Mutating a nanobody against a DNA methylase

The target is a protein annotated as a DNA methylase, and the sequence used may be just one domain of it. Its site is a largely helical surface with short connecting loops, carrying charged, aromatic and aliphatic side chains. The binder is a 118-residue nanobody.

Target sequence: MKRSPLFSEELGIALGRRNDREYFKWFLASLLFGARISATIAVHTYQAFARHHLLRPRRILDAGWDYLVNPIMREGGYVRYDGRKSTQVLRDCQFLLSEYRGSLSRLHERATDEEDLEAKLLAFYGVGPVTTNIFLRELRPCWAKADPEPLPMVLEAARAVGLDMDAFERKSVAFARIEAGLIRLHKEVR

Starting nanobody: QVQLVESGGGLVQAGGSLRLSCAASGSNLRIRNAGWYRQAPGKQRDFLAVIFSDGEIPYADSVKGRFTISRDNAKNTAYLQMNSLKVEDTAVYYCAAKFGPYSSWNYWGQGTQVTVSS

Predicted starting complex, target first:
Amino acid sequence: MKRSPLFSEELGIALGRRNDREYFKWFLASLLFGARISATIAVHTYQAFARHHLLRPRRILDAGWDYLVNPIMREGGYVRYDGRKSTQVLRDCQFLLSEYRGSLSRLHERATDEEDLEAKLLAFYGVGPVTTNIFLRELRPCWAKADPEPLPMVLEAARAVGLDMDAFERKSVAFARIEAGLIRLHKEVR
Amino acid sequence: QVQLVESGGGLVQAGGSLRLSCAASGSNLRIRNAGWYRQAPGKQRDFLAVIFSDGEIPYADSVKGRFTISRDNAKNTAYLQMNSLKVEDTAVYYCAAKFGPYSSWNYWGQGTQVTVSS
């Protein structure tokens, strides 16, 4: 558990580098994982963004809606609600550029506390509590205000294997790795 | 008002080459991004290649190494050089272009037929 790979790491995203390029890659991935689609489709769709060099907000806006639908969403197998997801991605890229000059670090710096950080993320188009949790839980070691409550399914999975999560520092990489492992364990049992 | 006009289609033998052109006309708008797609009868429209304003050029795996997209900004025109053509390349070829950063949608040409005979 405590050595489980992070979901960001499996996508080749290096959050430990503490830069806006890596934060945006993870934000884009979180928008895809937060949808009601399989994790496999979310991964393949992120990889399509990567193959097409669409990992920066200005590049995504420049590509436009038609290109996001075909070939990006199509290559990922994201065929249901592909138009809606493409609209969300575009609007959220525009919002990030307009409000924060494209910098998620700037969003974090402007947040007054943990609750305000979550509120600022919820202000993005189509971003709800699930996407917010996905994004913030792997930023625990990097962002002082990123400390979302562990999901009930994570706490249940921990109890089932006799793991005491309170034995680990919540802001540590070890805690984030344990969370990732427990989420994988829960999804395998589903 | 803005029109994209494809040209260069036709009948060609397998192994041959064709060069498609896509010219923007009817406006002073300059092509920002240009792409090529194709559609065979009864099939979905397939992405082939795009040339972005910053010079990035993604290709579909099915045509990589055989097809080359390029542009001539002075002529407001995009090109698709198609080499080593196969019967499977038979389709209507469509050009698509985006003219500004605020436009969400591509403009599309009417299409040009490419037929590859064995």

The site lies within target residues R51 to E75, together with L90. Numbering runs sequentially along each chain and follows no antibody scheme. Every structure and effect described here comes from modelling and remains unverified by experiment. Each variant is compared with the parent sequence, the best design up to that point, and all mutations are in the nanobody.

1. Is modelled binding enhanced by the F52I+D54W variant? Both positions are in CDR2: F52 rests against target A63 and Y67, and D54 forms a salt bridge with target R59. Prediction: No, diminished. I52 reaches only Y67, while W54 lies against target L54, R59 and D62 but cannot pair charges. Either mutation could be responsible.

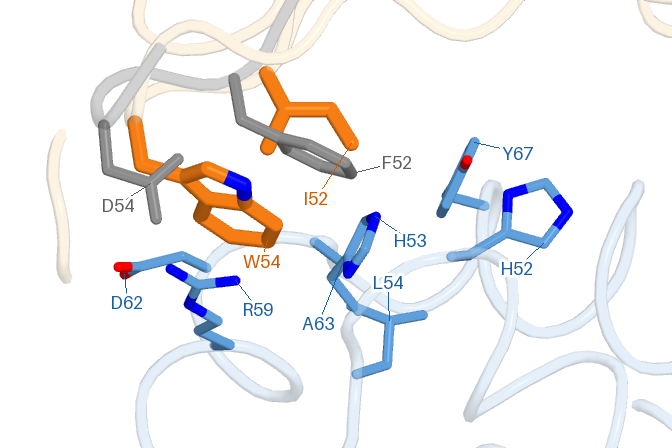
F52I+D54W near target R59, D62, A63 and Y67, with old side chains gray, new ones orange and target residues blue. Only one of the repeated predictions is pictured each time, with dashes for its possible hydrogen bonds; the text counts only contacts that most of the models share.

2. In what direction, if any, would F52I alone move predicted binding? It replaces the ring touching target A63 and Y67 with a branched aliphatic group. Prediction: Sharply downward. The model finds no reliable docking arrangement, suggesting that the ring helps seat the nanobody. W54 may have partly compensated in the double mutant.

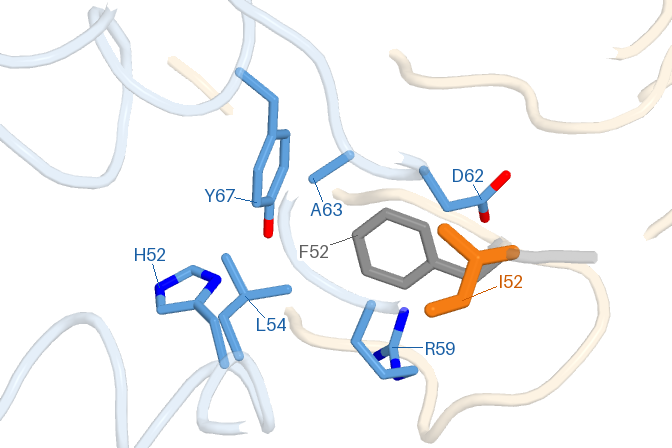
F52I, overlaid on the earlier design's pose, near target A63 and Y67.

3. Does F52L represent an improvement in computed binding? Leucine offers a different hydrophobic shape to target A63 and Y67. Prediction: No, a large regression. Again the nanobody has no convincing placement, so hydrophobicity alone seems insufficient here.

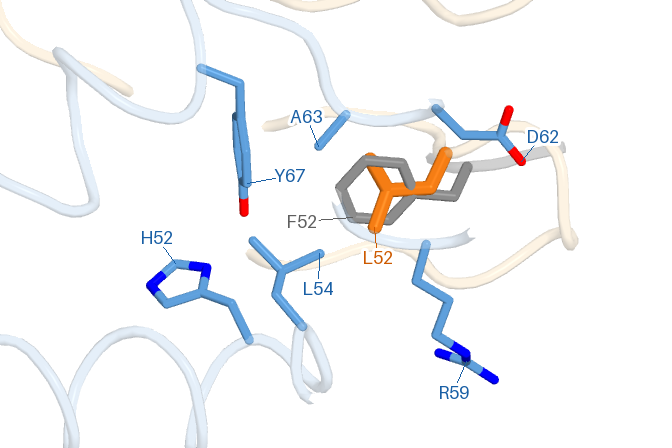
F52L beside target A63 and Y67.

4. Is N106G an upgrade? In CDR3, N106 touches target D66 and hydrogen-bonds to it through its own backbone. Prediction: No, more of a sidegrade. G106 makes no lasting contact with the target, which implies that this position contributes little.

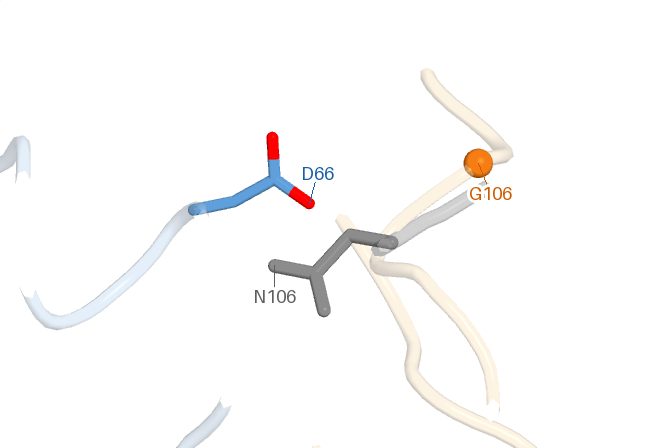
N106G next to target D66.

5. Does K98N confer improved recognition in the model? K98, in CDR3, leans against target D62. Prediction: No, recognition is about the same. N98 hydrogen-bonds to the D62 backbone, and the positive charge appears dispensable.

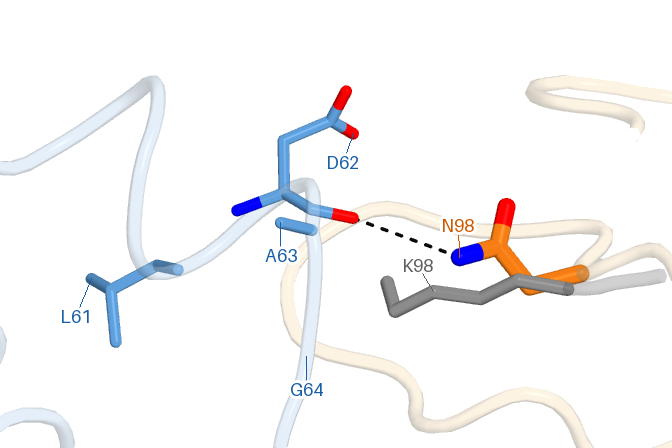
K98N alongside target L61 to G64.

6. Is modelled binding enhanced by E56Y? E56, in CDR2, touches target H53. Prediction: Yes, enhanced, and this becomes the parent sequence. Y56 contacts both target H52 and H53. Nearby, nanobody P58 shifts from H52 to target Y67, and nanobody K98 gains a hydrogen bond to the target L61 backbone. A closer fit around the histidines may explain the gain.

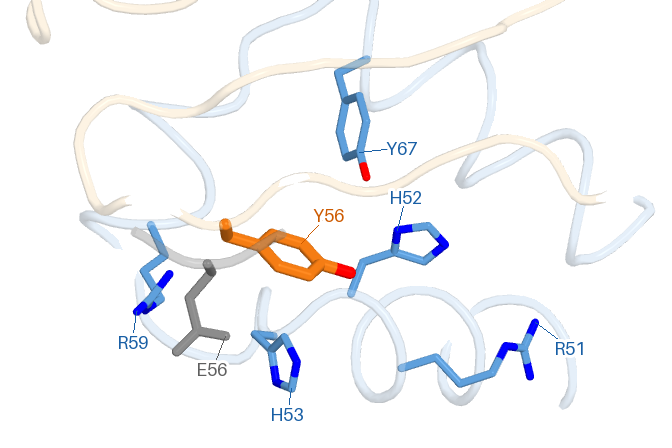
E56Y near target H52 and H53.

7. In what direction, if any, would R32D+P58I move predicted binding? R32, in CDR1, forms a salt bridge with target D62, and P58, in CDR2, rests on target Y67. Prediction: No direction; it stays roughly put. D32 puts a negative charge near D62, I58 contacts target H52, and nanobody Y56 gains a hydrogen bond to target H53. A gain at 58 could be masking a cost at 32, but the two are not separated.

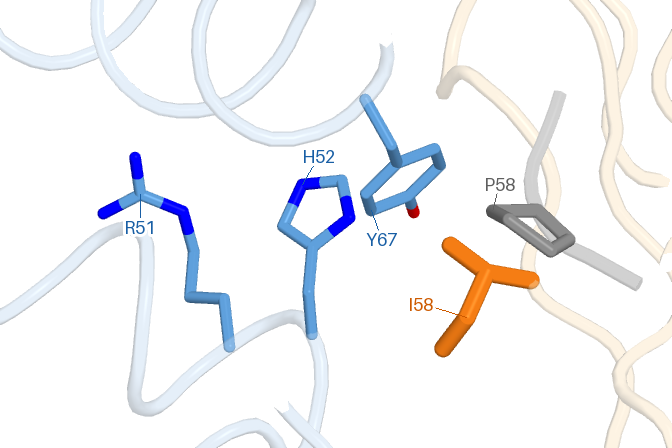
P58I near target R51, H52 and Y67.

8. Does F52V represent an improvement in computed binding? Valine puts a small branched group where the ring meets target A63 and Y67. Prediction: No, a large regression. No dependable complex emerges, probably because valine cannot fill the ring's space.

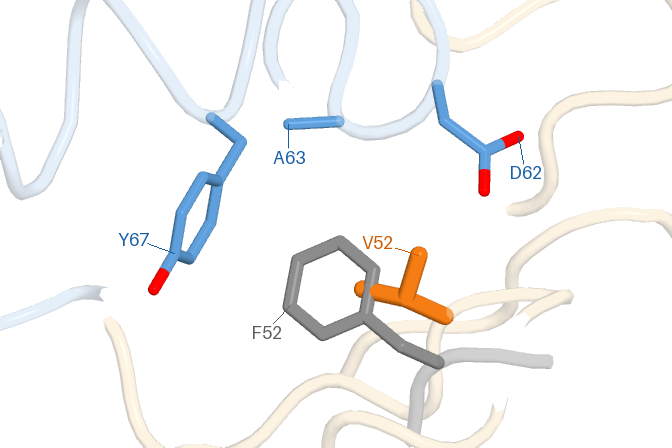
F52V beside target D62, A63 and Y67.

9. Is F52W an upgrade? It keeps an aromatic group facing target A63 and Y67 but enlarges it. Prediction: No, a steep downgrade. W52 retains both partners and also reaches target L54, R59 and D62, while nanobody K98 loses its bond to target L61. These contacts do not explain so large a drop; the site may specifically suit phenylalanine's size and shape.

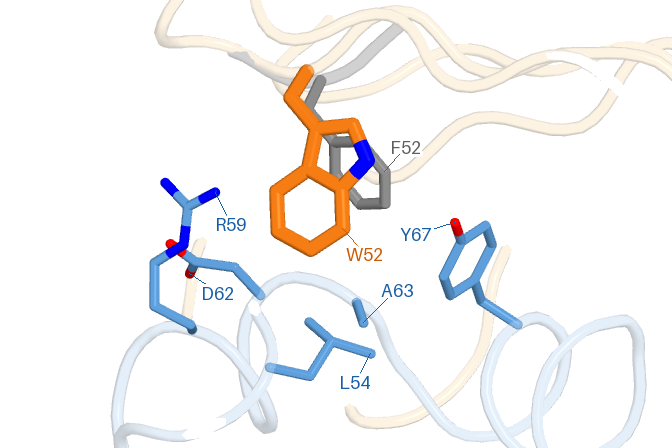
F52W among target L54, R59, D62, A63 and Y67.

10. Does P58V confer improved recognition in the model? The parent's proline lies against target Y67. Prediction: Yes, recognition improves, and V58 joins Y56 in the parent sequence. V58 and nanobody framework residue F47 settle against target H52, and nanobody S53 hydrogen-bonds to target D62, although some other contacts lapse. Replacing the rigid proline may let this strand sit more comfortably.

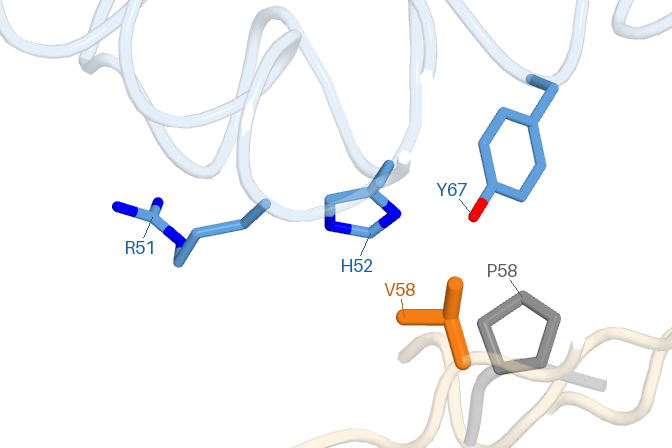
P58V near target H52 and Y67.

11. Is modelled binding enhanced by K98Y? In this parent, K98 runs along target D62, A63 and G64. Prediction: No, diminished. Y98 touches only D62. Nanobody Y56 gains hydrogen bonds, but F52 loses target A63 and S53 loses its bond to D62. The bulky ring may disturb the seating of CDR2.

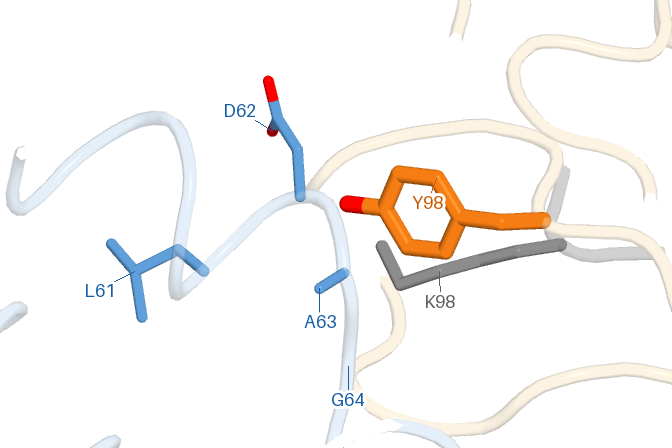
K98Y alongside target D62, A63 and G64.

12. In what direction, if any, would Y56D+W105F move predicted binding? Y56 rests on target H53, and W105, in CDR3, only grazes target D66. Prediction: Upward, and both enter the parent sequence. D56 hydrogen-bonds to H53 and forms a salt bridge with target R59, while F105 lies against target W65 and D66. Nanobody V58 also reaches H53. Charge pairing and a better-fitting ring are both plausible causes, and their shares are unknown.

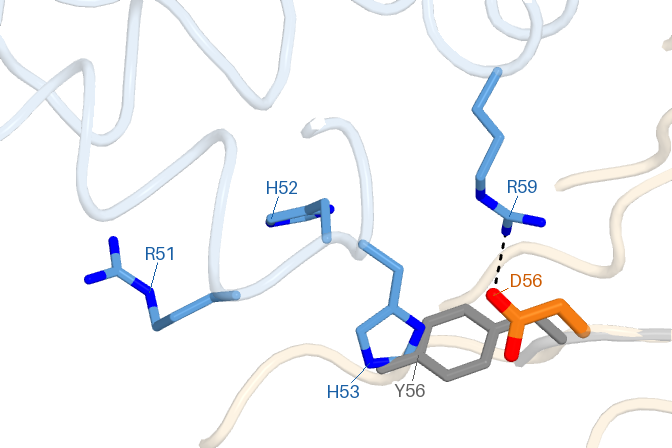
Y56D near target H53 and R59.

13. Does N33W represent an improvement in computed binding? N33, in CDR1, hydrogen-bonds to the backbone of target D62. Prediction: No; binding is neither clearly better nor worse. W33 keeps that bond and adds packing against D62 and target Y67. There seems to be room for bulk here, but little reward.

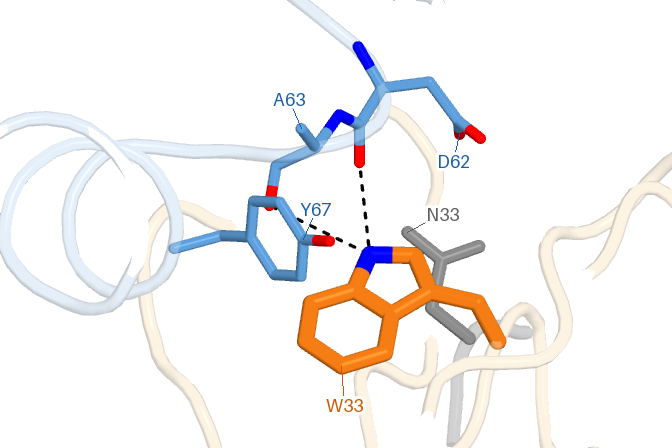
N33W beside target D62, A63 and Y67.

14. Is V58T+F105M an upgrade? V58 contacts target H52 and H53, and F105 contacts target W65 and D66. Prediction: No, a downgrade. T58 keeps only H52, M105 keeps both partners, and nanobody S53 loses its bond to target D62. Added polarity at 58, loss of the ring at 105, or both may be the cause.

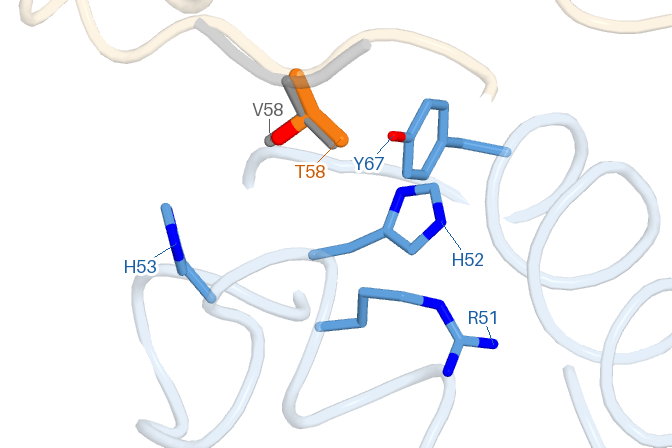
V58T near target H52 and H53.

15. Does F105I confer improved recognition in the model? It swaps the ring against target W65 and D66 for a branched aliphatic side chain. Prediction: No, recognition worsens. I105 touches D66 but loses W65, suggesting that phenylalanine's flat face suits the target tryptophan better.

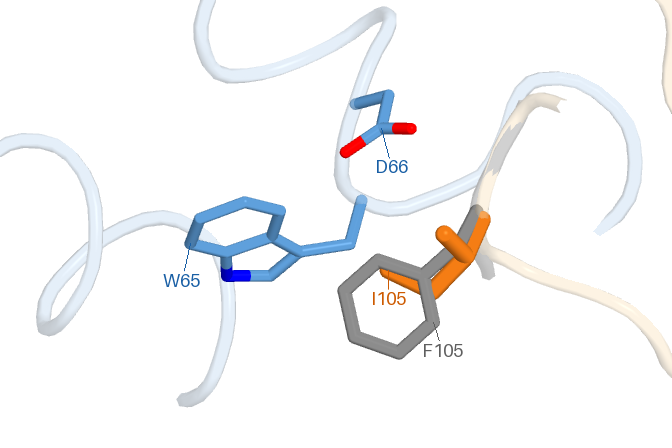
F105I next to target W65 and D66.

16. Is modelled binding enhanced by N33D? The amide that bonds to the target D62 backbone becomes an acid of similar size. Prediction: No, greatly diminished. D33 hardly contacts D62, and nanobody R32 and S53 lose their salt bridge and hydrogen bond to it, though R32 picks up its backbone. Unlike asparagine and tryptophan, aspartate has no side-chain hydrogen to donate, and its charge probably repels D62.

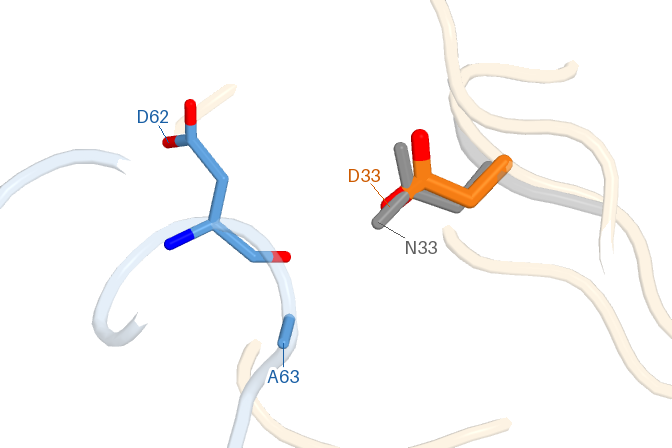
N33D beside target D62 and A63.

17. In what direction, if any, would K98S+N106Y move predicted binding? K98 now hydrogen-bonds to the target D62 backbone, and N106 touches target D66 and bonds to it through its own backbone. Prediction: No direction; it stays roughly put. S98 has no persistent contact, while Y106 keeps the D66 interactions and adds target Y67. Nanobody S104 and F105 lose some packing, so small gains and losses may cancel.

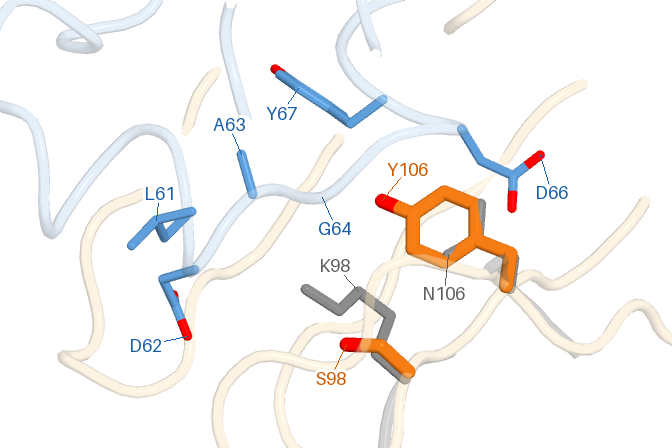
K98S+N106Y near target D62, D66 and Y67.

The best design is variant 12, which differs from the start by E56D+P58V+W105F. It is predicted to bind far better than the starting nanobody, and its modelled interface is confident.

Final nanobody: QVQLVESGGGLVQAGGSLRLSCAASGSNLRIRNAGWYRQAPGKQRDFLAVIFSDGDIVYADSVKGRFTISRDNAKNTAYLQMNSLKVEDTAVYYCAAKFGPYSSFNYWGQGTQVTVSS

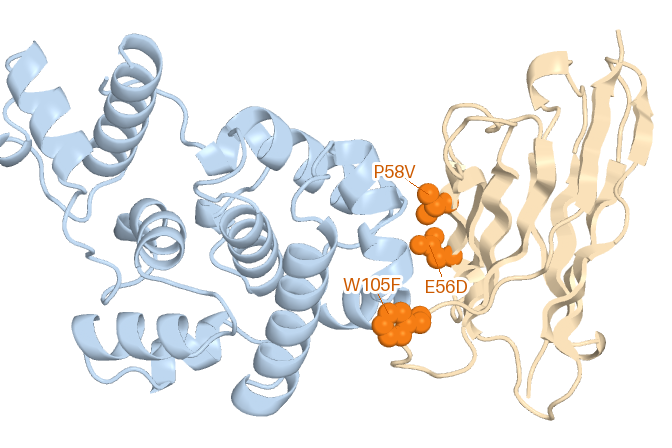
The whole final complex, with the target pale blue, the nanobody pale orange and side chains that differ from the start as orange spheres.

What does this target want from a binder? Above all, the predictions favor phenylalanine at nanobody position 52, against target L54, A63 and Y67; isoleucine, leucine, valine and tryptophan each fare far worse as single mutations. They favor valine at 58 against target H52 and H53, and the combination of aspartate at 56, joining D54 at target R59, with phenylalanine at 105 against target W65 and D66.

Around target D62, the preferred design uses nanobody R32, N33, S53 and K98 for a salt bridge and hydrogen bonds. Position 33 appears to need a hydrogen-bond donor, whereas 106 is tolerant and 98 accepts asparagine. Nanobody Y37, Q44, R45, D46 and F47 form a framework contact with target H52, Y67, N70, P71 and R74, which CDR2 residue V50 adjoins, but their preferences are untested. The predictions argue against changing F52, or placing an acid at 33, tyrosine at 98 or isoleucine at 105.